Designing an antibody Fv against a bacterial DUF2087 domain-containing protein

This site mixes exposed hydrocarbon with charge. Leucine and phenylalanine side chains lie among acidic residues, arginines and open backbone, so a binder has to cover nonpolar surface while finding partners for the polar groups it takes out of water. The target is a bacterial DUF2087 domain-containing protein, possibly just one domain of it. All structures and binding outcomes here are computed, not measured.

Target sequence: MPQLNLDDIPVAEQESILRAFFKEGPDGPLQSYPAQDKKKFVVLVQIAKMFELGTTYKALDVNLKIKSRFEDVATLRRDLIEFGLFERTPDGKEYRRLI

Starting design: VH: EVQLQQSGPELVKPGASVKVSCKASGYTFTDYLMYWVKQSHGKSLEWIGYIAPKKGVVSYNQKFKGKATLTVDKSSSTAFMHLNSLTSEDSAVYYCARSFFPSRTALAYWGQGTSVTVSS VL: DIVLTQSPASLAVSLGQRATISCKASQSLLAKSNNNLNWYQQKPGQPPKLLIYAASKLASAIPARFSGSGSGTDFTLNIHPVQEEDAATYYCQQSLQLPYTFGGGTKLEIK

In silico complex, binder last:
């Protein structure tokens, strides 16, 4: 499986991805969710910025924040974990932003 | 209970490579980052980097970029650290570690350590 | 990189007395109300053991004789009363920003 490292993605490419998927600006709605893992990663890093590092959030609070940016909350929430941006308790009730 | 079991000690020559393994049990492997830490004899600890197992997302301390490569095998719940082009400065005990939930990077779960000795 | 300076490098404390270990950061570790500083204990041949996180919070199953205090750049680990099993090296670690860094260690001896 190929590694994903944000440092290996040129800043110009990161900005191009963000412009393509956040057409109303990086703090606005996500227009669509990319199919490619590299593009997903860049988008998810931008989404994660809504959350404070090191703060524990209840699942409901995470859902509400994501809902303000994208309709498919479950997909983004799952991918935040899978891409290593968040971790969660075994019961799935609490989430924490890591990076 | 969370357990991290590391591979055994390595004695290698300068210029060689080594691959350290860290087998995890007692938790969902893909839900947590795996951190790697170096401790040279008689010295403090150095953070090497981490890997997010599900998608293979990595981050490295710049000091170890190019020296260390972190990978995982999700089917065996095992993390790996590959060290290349070894020199005597790479002789150390290497740990894998996982955070516990109340803290982002407070490392409560550690492997037993893998001693790597580079000798001519 | 954030530099953590521990003092003293070593100390000897009589059984039952107080051991005090200092960690000073090259920049503030306070983010809002969270002090991003952890303490570890390490005995020879063993991995580090987490004692304190967020400057002052006890990790699971750690005895109350361990306490942490401080904020910003100046942090202290206290052990009182010191027991035989507390002979070890103690490390502070910052978790504010990458790369995460450790102090140089303080060796505690009982006598």
């Amino acid at each position: 499986m190929p590694q994903l490292n944000l440092d290996d993605i040129p800043v110009a490419e990161q900005e191009s991805i963000l412009r393509a998927f956040f057409k109303e600006g990086p703090d606005g709605p996500l227009q669509s969710y990319p199919a490619q893992d590299k593009k997903k990663f860049v988008v998810l890093v931008q989404i994660a910025k809504m959350f404070e590092l090191g703060t524990t959030y209840k699942a409901l609070d995470v859902n509400l924040k994501i809902k303000s940016r994208f309709e498919d909350v479950a997909t983004l929430r799952r991918d935040l974990i899978e891409f290593g941006l968040f971790e969660r308790t075994p019961d799935g009730k609490e989430y924490r932003r890591l990076i | 209970e969370v357990q991290l079991q590391q591979s055994g000690p390595e004695l290698v020559k300068p210029g060689a490579s080594v691959k350290v393994s860290c087998k995890a049990s007692g938790y969902t492997f893909t839900d947590y980052l795996m951190y790697w830490v170096k401790q040279s004899h008689g010295k403090s600890l150095e953070w090497i980097g981490y890997i997010a197992p599900k998608k293979g997302v990595v981050s490295y301390n710049q000091k170890f970029k190019g020296k260390a490569t972190l990978t995982v095998d999700k089917s065996s719940s095992t993390a790996f650290m590959h060290l290349n082009s070894l020199t005597s400065e790479d002789s150390a005990v290497y740990y894998c570690a996982r955070s516990f939930f109340p803290s982002r990077t407070a490392l409560a779960y550690w492997g037993q350590g893998t001693s790597v000795t580079v000798s001519s | 990189d954030i530099v953590l300076t521990q003092s003293p490098a070593s100390l000897a404390v009589s059984l039952g007395q107080r051991a005090t270990i200092s960690c000073k950061a090259s920049q503030s570790l306070l983010a809002k109300s969270n002090n991003n500083l952890n303490w570890y204990q390490q005995k020879p041949g063993q991995p580090p053991k987490l004692l304190i996180y967020a400057a002052s919070k006890l990790a699971s199953a750690i005895p109350a004789r361990f306490s942490g205090s401080g904020s910003g750049t100046d942090f202290t680990l206290n052990i009182h009363p010191v027991q035989e099993e507390d002979a070890a090296t103690y490390y502070c670690q910052q978790s504010l920003q990458l790369p995460y860094t450790f102090g140089g260690g303080t060796k505690l001896e009982i006598k």

Numbering is sequential along each chain, not a standard antibody scheme. Binder residues are marked heavy or light, and all others belong to the target. In the starting model, heavy CDR-H2 runs alongside the target's N-terminal segment and reaches Phe41 and Phe83, while heavy CDR-H3 meets the stretch from Glu87 to Thr89. This design is the first lead.

1. Heavy G56S + V57L — predicted call: worse. In CDR-H2, heavy Ser56 keeps the glycine's backbone hydrogen bond with Leu4 and adds contact with Met1. Heavy Leu57 meets Leu4, Phe41 and Phe83, as valine does. The leucine may fit this hydrophobic patch less well, but the contacts show no loss and the replacements cannot be judged separately.

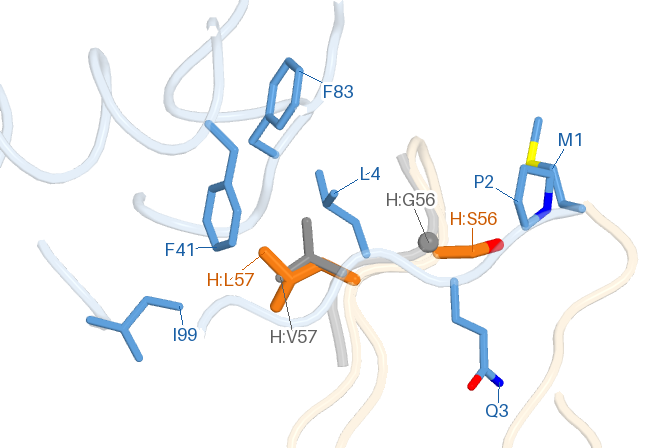
Heavy G56S + V57L near Met1, Leu4, Phe41 and Phe83, with old side chains gray, new ones orange and target residues blue. Here and below, any dashes link polar atoms that lie close in one sampled model; the text counts only contacts that most of the models share.

2. Predicted binding strength for the heavy K55S variant seems far lower than for the current lead. Heavy Lys55 forms a salt bridge with Asp37 and lies against Glu82 and Phe83. With serine, the complex has no reliable placement. A long, positive side chain probably suits this acidic neighborhood, and serine offers neither the reach nor the charge.

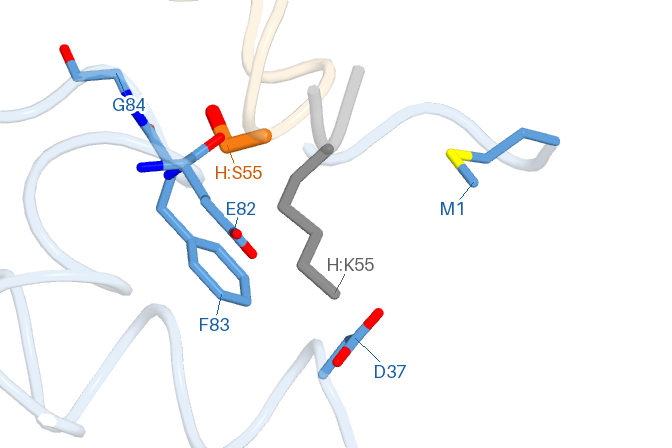
Heavy K55S laid onto the earlier design's pose, near Asp37, Glu82 and Phe83.

3. In the modelling, light K32D appears to compromise binding severely. Light Lys32, in CDR-L1, only grazes Glu52, yet the aspartate variant cannot be positioned with confidence. Repulsion between neighboring carboxylates is a plausible cause, since charge can matter even where direct contact is slight.

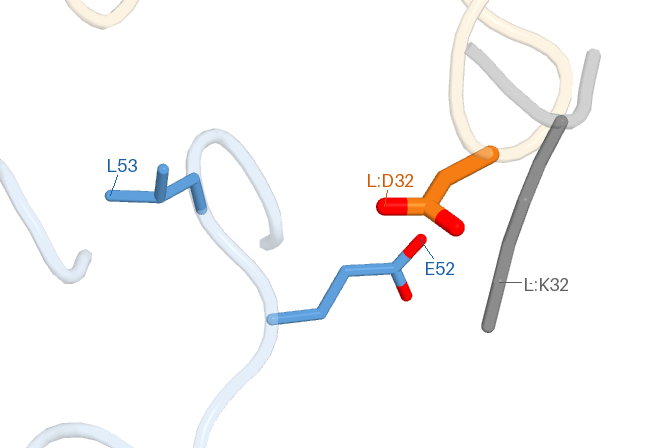
Light K32D laid onto the earlier design's pose, near Glu52 and Leu53.

4. Heavy V57Y — predicted call: far worse. Heavy Val57 nestles against Leu4, Phe41 and Phe83, whereas tyrosine leaves the binding geometry uncertain. The patch probably lacks room for a ring tipped with a hydroxyl. Aromatic neighbors do not guarantee a place for another aromatic.

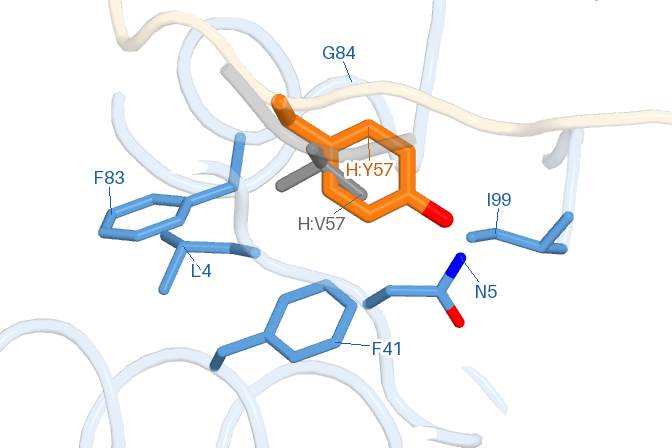
Heavy V57Y beside Leu4, Phe41 and Phe83.

5. Computed binding strength for the heavy S99A + F100Y variant seems higher than for the current lead. In CDR-H3, heavy Ser99 hydrogen-bonds to Glu87, which alanine merely brushes. Neither aromatic at heavy position 100 engages the target consistently. These contacts do not explain the gain, and neither replacement can claim it alone. Both are carried forward.

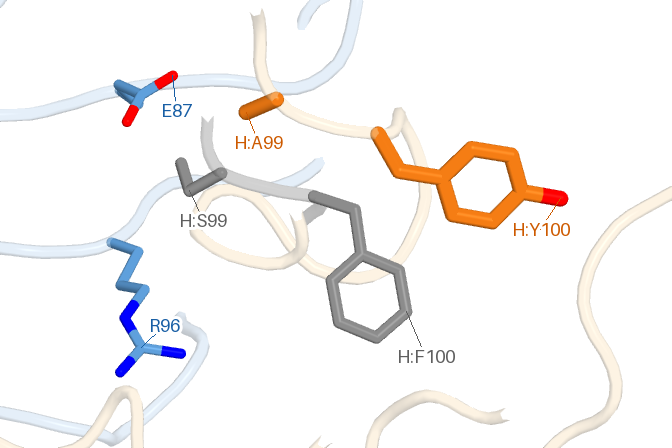
Heavy S99A + F100Y with Glu87 and Arg96.

6. Heavy L33F + Y35T is predicted to compromise binding. Heavy Leu33, in CDR-H1, touches Glu87 and Leu98, while phenylalanine touches Gly84 and Leu98. Threonine gives up the hydrogen bond from heavy Tyr35 to Glu87, and heavy Tyr50 loses Leu98. New contacts from heavy Thr105 to Arg96 and light Ala31 to Thr55 apparently do not compensate. Leaving Glu87 less well partnered may be the cost.

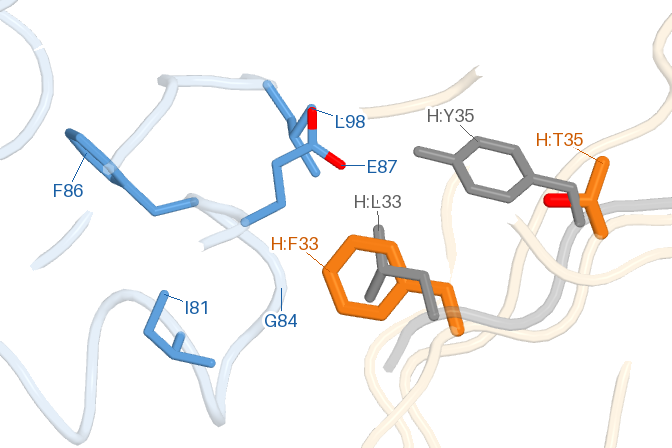
Heavy L33F + Y35T near Gly84, Glu87 and Leu98.

7. Heavy Y50D + V57F — predicted call: far worse. Heavy Tyr50 hydrogen-bonds to the Gly84 backbone and rests on Leu98, and heavy Val57 occupies the hydrophobic patch. No dependable pose emerges for the variant. Aspartate removes a ring and a hydrogen-bond donor, while phenylalanine brings the bulk suspected in step 4. Either could be responsible.

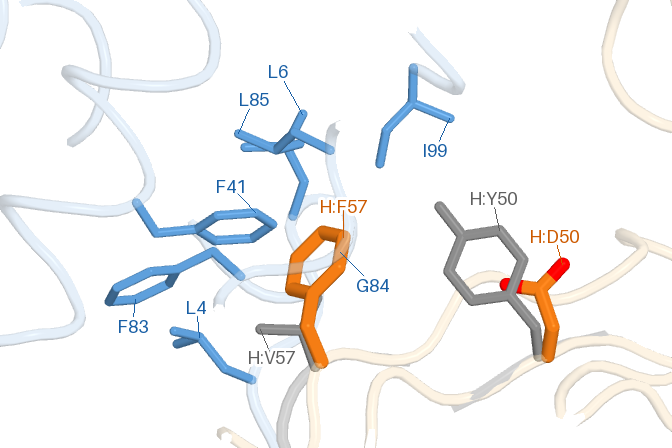
Heavy Y50D + V57F laid onto the earlier design's pose, near Leu4, Phe41, Phe83 and Gly84.

8. Modelled binding strength for the heavy Y50R + light N36H variant seems far lower than for the current lead. Heavy Tyr50 holds Gly84 and Leu98, while light Asn36, in CDR-L1, hydrogen-bonds to Arg96 and the Gly54 backbone. The variant's placement is unresolved. Arginine and histidine can both donate hydrogen bonds, but perhaps not with the geometry needed here. Their effects cannot be separated.

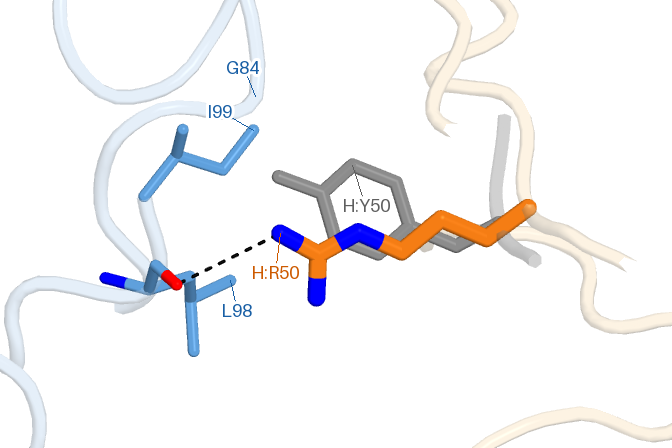
Heavy Y50R near Gly84, Leu98 and Ile99.

9. In the prediction, heavy V58K appears to compromise binding. Heavy Val58 lies against Gln3 and Asn5 and pairs its backbone with Leu4. Lysine keeps the pairing and hydrogen-bonds to Gln3, but leaves Asn5, and the backbone of heavy Leu70 loses its bond to Gln3. Heavy Ser103 and Thr105 gain contacts with Glu87. A compact, beta-branched residue may better support this strand-like arrangement.

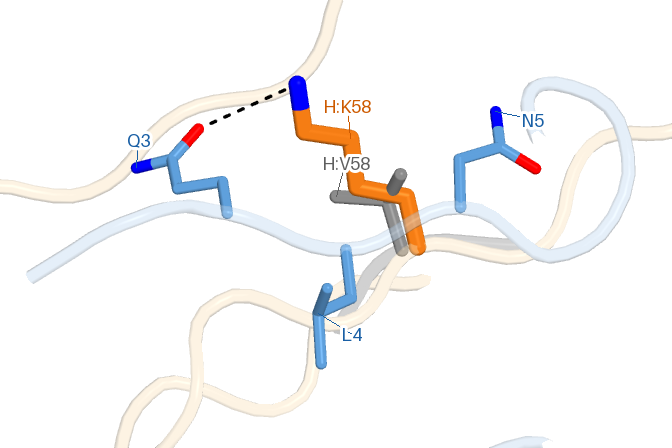
Heavy V58K alongside Gln3, Leu4 and Asn5.

10. Heavy L107I — predicted call: no difference. Neither isomer at this CDR-H3 position makes lasting contact with the target. A hydrogen bond from heavy Arg104 to Thr56 disappears without evident cost, suggesting that it contributes little. The current lead keeps leucine.

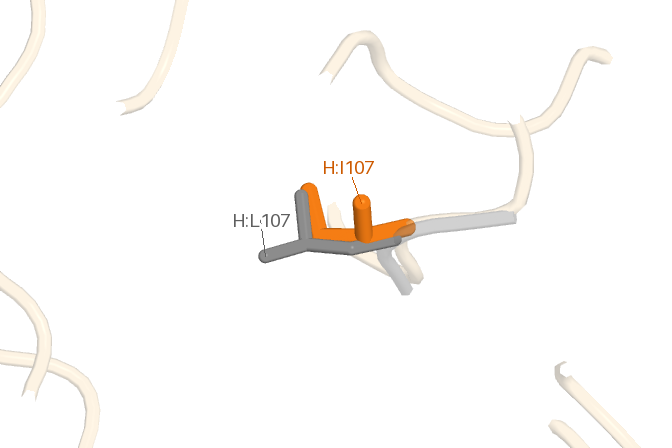
Heavy L107I, with no target residue close enough to be drawn.

11. Predicted binding strength for the heavy Y35S + Y50R variant seems far lower than for the current lead. Serine loses the bond from heavy Tyr35 to Glu87. Heavy Arg50 still touches Leu98 but lacks the tyrosine's bond to the Gly84 backbone, and light Asn36 lets go of Gly54. Together with steps 6 to 8, this suggests that the tyrosines provide well-placed hydroxyls, although neither is replaced alone.

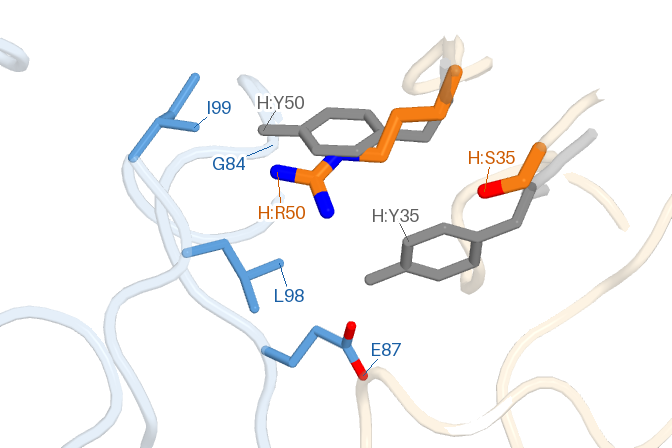
Heavy Y35S + Y50R near Gly84, Glu87 and Leu98.

12. By computation, heavy T105R appears to compromise binding. Heavy Thr105, in CDR-H3, skims Glu87, Arg96 and Leu98. Arginine makes fuller contact with Arg96 and Leu98 but brings its positive charge close to that of Arg96. Heavy Phe101 gains Glu94, while heavy Leu33 and Tyr35 lose Glu87 and heavy Tyr50 loses Leu98. Repulsion plausibly unsettles the surrounding interface.

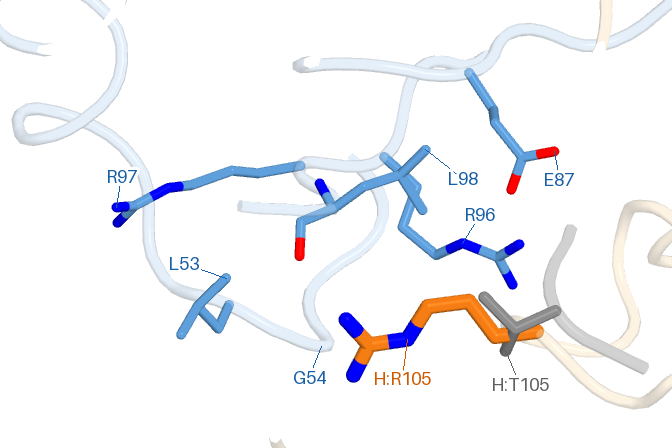
Heavy T105R near Glu87, Arg96 and Leu98.

13. Heavy Y32D + light L96N — predicted call: worse. Heavy Tyr32, in CDR-H1, grazes Pro90, and aspartate loses that touch. Light position 96, in CDR-L3, stays at the fringe of Leu53, Gly54 and Arg96 with either residue. Heavy Leu33 and Tyr35 lose Glu87, and heavy Arg104 loses its bond to Thr56. The effect may be indirect, through loop positioning.

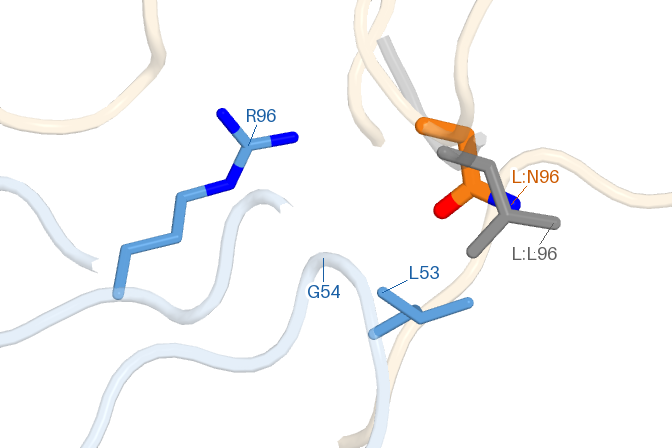
Light L96N near Leu53, Gly54 and Arg96.

14. Computed binding strength for the heavy A108S variant seems higher than for the current lead. Neither alanine nor serine at this CDR-H3 position engages the target consistently, so contacts offer no explanation. The hydroxyl might help shape the loop. The replacement is carried forward.

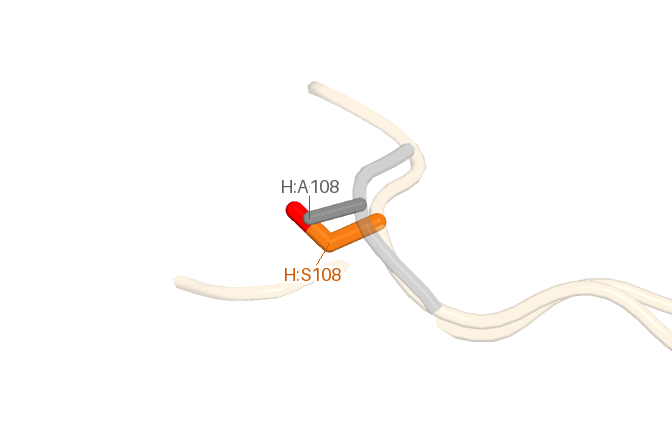
Heavy A108S, with no target residue near enough to be shown.

15. Heavy G56N + T105W is predicted to boost binding greatly. Heavy Asn56 retains the backbone bond with Leu4 and adds hydrogen bonds to Gln3 and the Met1 backbone. Where threonine makes only glancing contact, heavy Trp105 spreads across Thr56, Glu87, Arg88, Glu94, Tyr95 and Arg96. Light Tyr100 takes over from light Asn36 in bonding to Arg96, and light Leu98 leaves Ile99. Heavy Lys55 loses its salt bridge with Asp37, so that particular pairing seems dispensable. New polar bonds and broader coverage could each contribute, and both replacements enter the current lead.

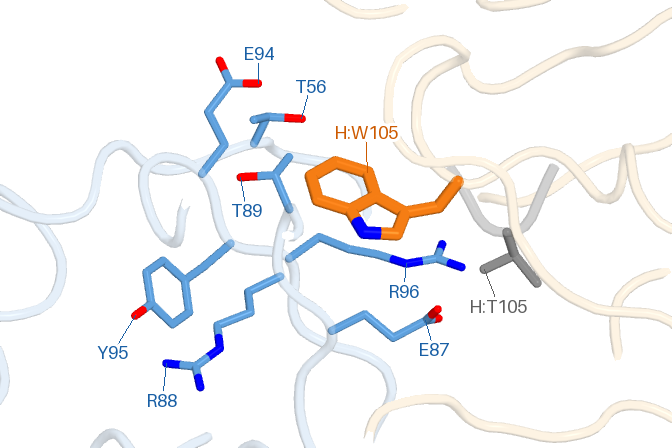
Heavy T105W against Thr56, Glu87, Arg88, Glu94, Tyr95 and Arg96.

16. Heavy W105R — predicted call: worse. The tryptophan's broad footprint shrinks to Arg96, again putting like charges together. Light Tyr100 loses its bond to Arg96, though light Leu98 regains Ile99. The agreement with step 12 supports repulsion as the cause.

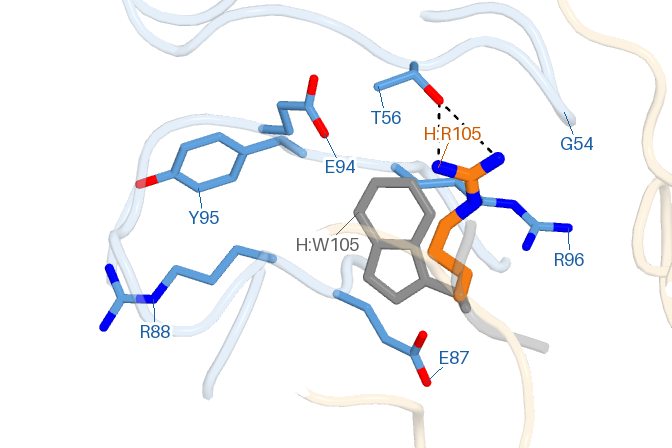
Heavy W105R near Glu87, Tyr95 and Arg96.

17. Modelled binding strength for the heavy V58I + R104N variant seems lower than for the current lead. Isoleucine reproduces the contacts of heavy Val58 with Gln3, Leu4 and Asn5. Heavy Arg104 brushes Thr56, and asparagine also brushes Arg96. The hydrogen bond to Arg96 passes from light Tyr100 back to light Asn36, heavy Trp105 adds Thr89, and light Leu98 regains Ile99. These shifts give no clear reason for the decline.

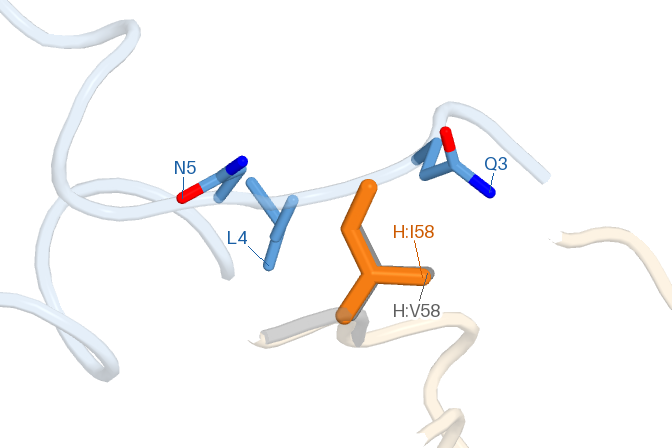
Heavy V58I alongside Gln3, Leu4 and Asn5.

18. In the modelling, heavy W105Q appears to be neutral. Glutamine covers less of the target than tryptophan, but hydrogen-bonds to Glu87 and Arg96 and touches Leu98. Light Asn36 replaces light Tyr100 as a partner for Arg96. An uncharged amide can pair with both acid and base, which may make up for the lost coverage. The current lead keeps tryptophan, though a ring seems optional here.

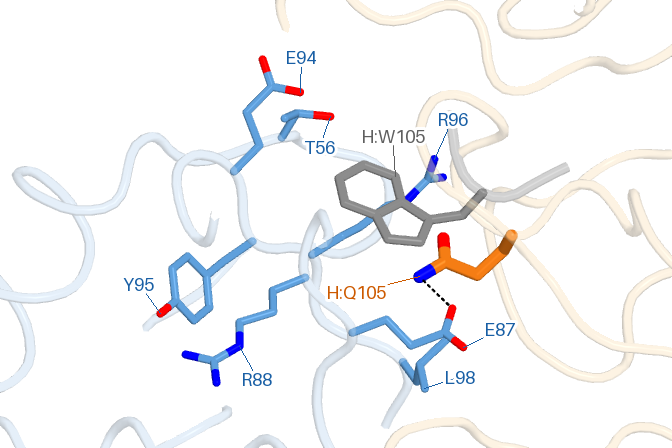
Heavy W105Q near Glu87, Arg96 and Leu98.

The best design overall comes from step 15 and carries heavy G56N + S99A + F100Y + T105W + A108S, with the light chain unchanged. Its interface is modelled with confidence, and its predicted binding is far better than that of the starting design.

Final design: VH: EVQLQQSGPELVKPGASVKVSCKASGYTFTDYLMYWVKQSHGKSLEWIGYIAPKKNVVSYNQKFKGKATLTVDKSSSTAFMHLNSLTSEDSAVYYCARAYFPSRWALSYWGQGTSVTVSS VL: DIVLTQSPASLAVSLGQRATISCKASQSLLAKSNNNLNWYQQKPGQPPKLLIYAASKLASAIPARFSGSGSGTDFTLNIHPVQEEDAATYYCQQSLQLPYTFGGGTKLEIK

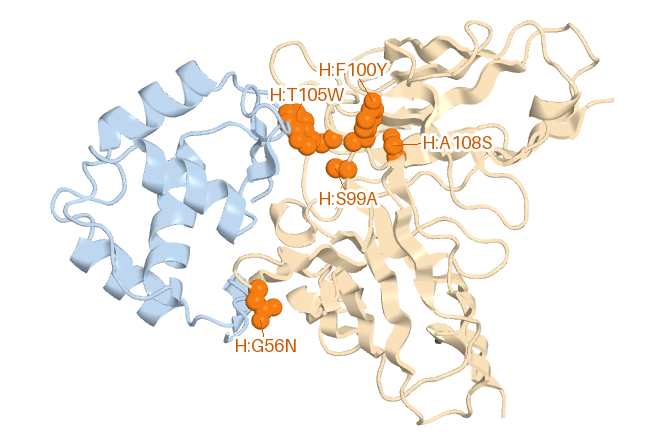
The whole final complex, with the target pale blue, the binder pale orange and side chains that differ from the start as orange spheres.

For this target, the predictions favor a CDR-H2 that pairs its backbone with Leu4. They favor a small hydrophobic valine at heavy 57 against Phe41 and Phe83, valine at heavy 58, and a long, positive lysine at heavy 55 near Glu82. Asparagine at heavy 56 adds bonds to the N-terminus, though its benefit is seen only alongside heavy Trp105.

Across the rest of the site, they favor an uncharged residue at heavy 105 that engages both Glu87 and Arg96, either tryptophan by coverage or glutamine by hydrogen bonding. On the evidence of paired replacements, heavy Tyr35, heavy Tyr50 and light Asn36 are worth keeping for their bonds to Glu87 and the backbones of Gly84 and Gly54. Heavy Ser108 and the heavy Ala99 and Tyr100 pair are favored despite little direct contact.

The predictions argue against an aromatic ring at heavy 57, serine at heavy 55, lysine at heavy 58, and like charges facing each other, whether aspartate at light 32 near Glu52 or arginine at heavy 105 beside Arg96.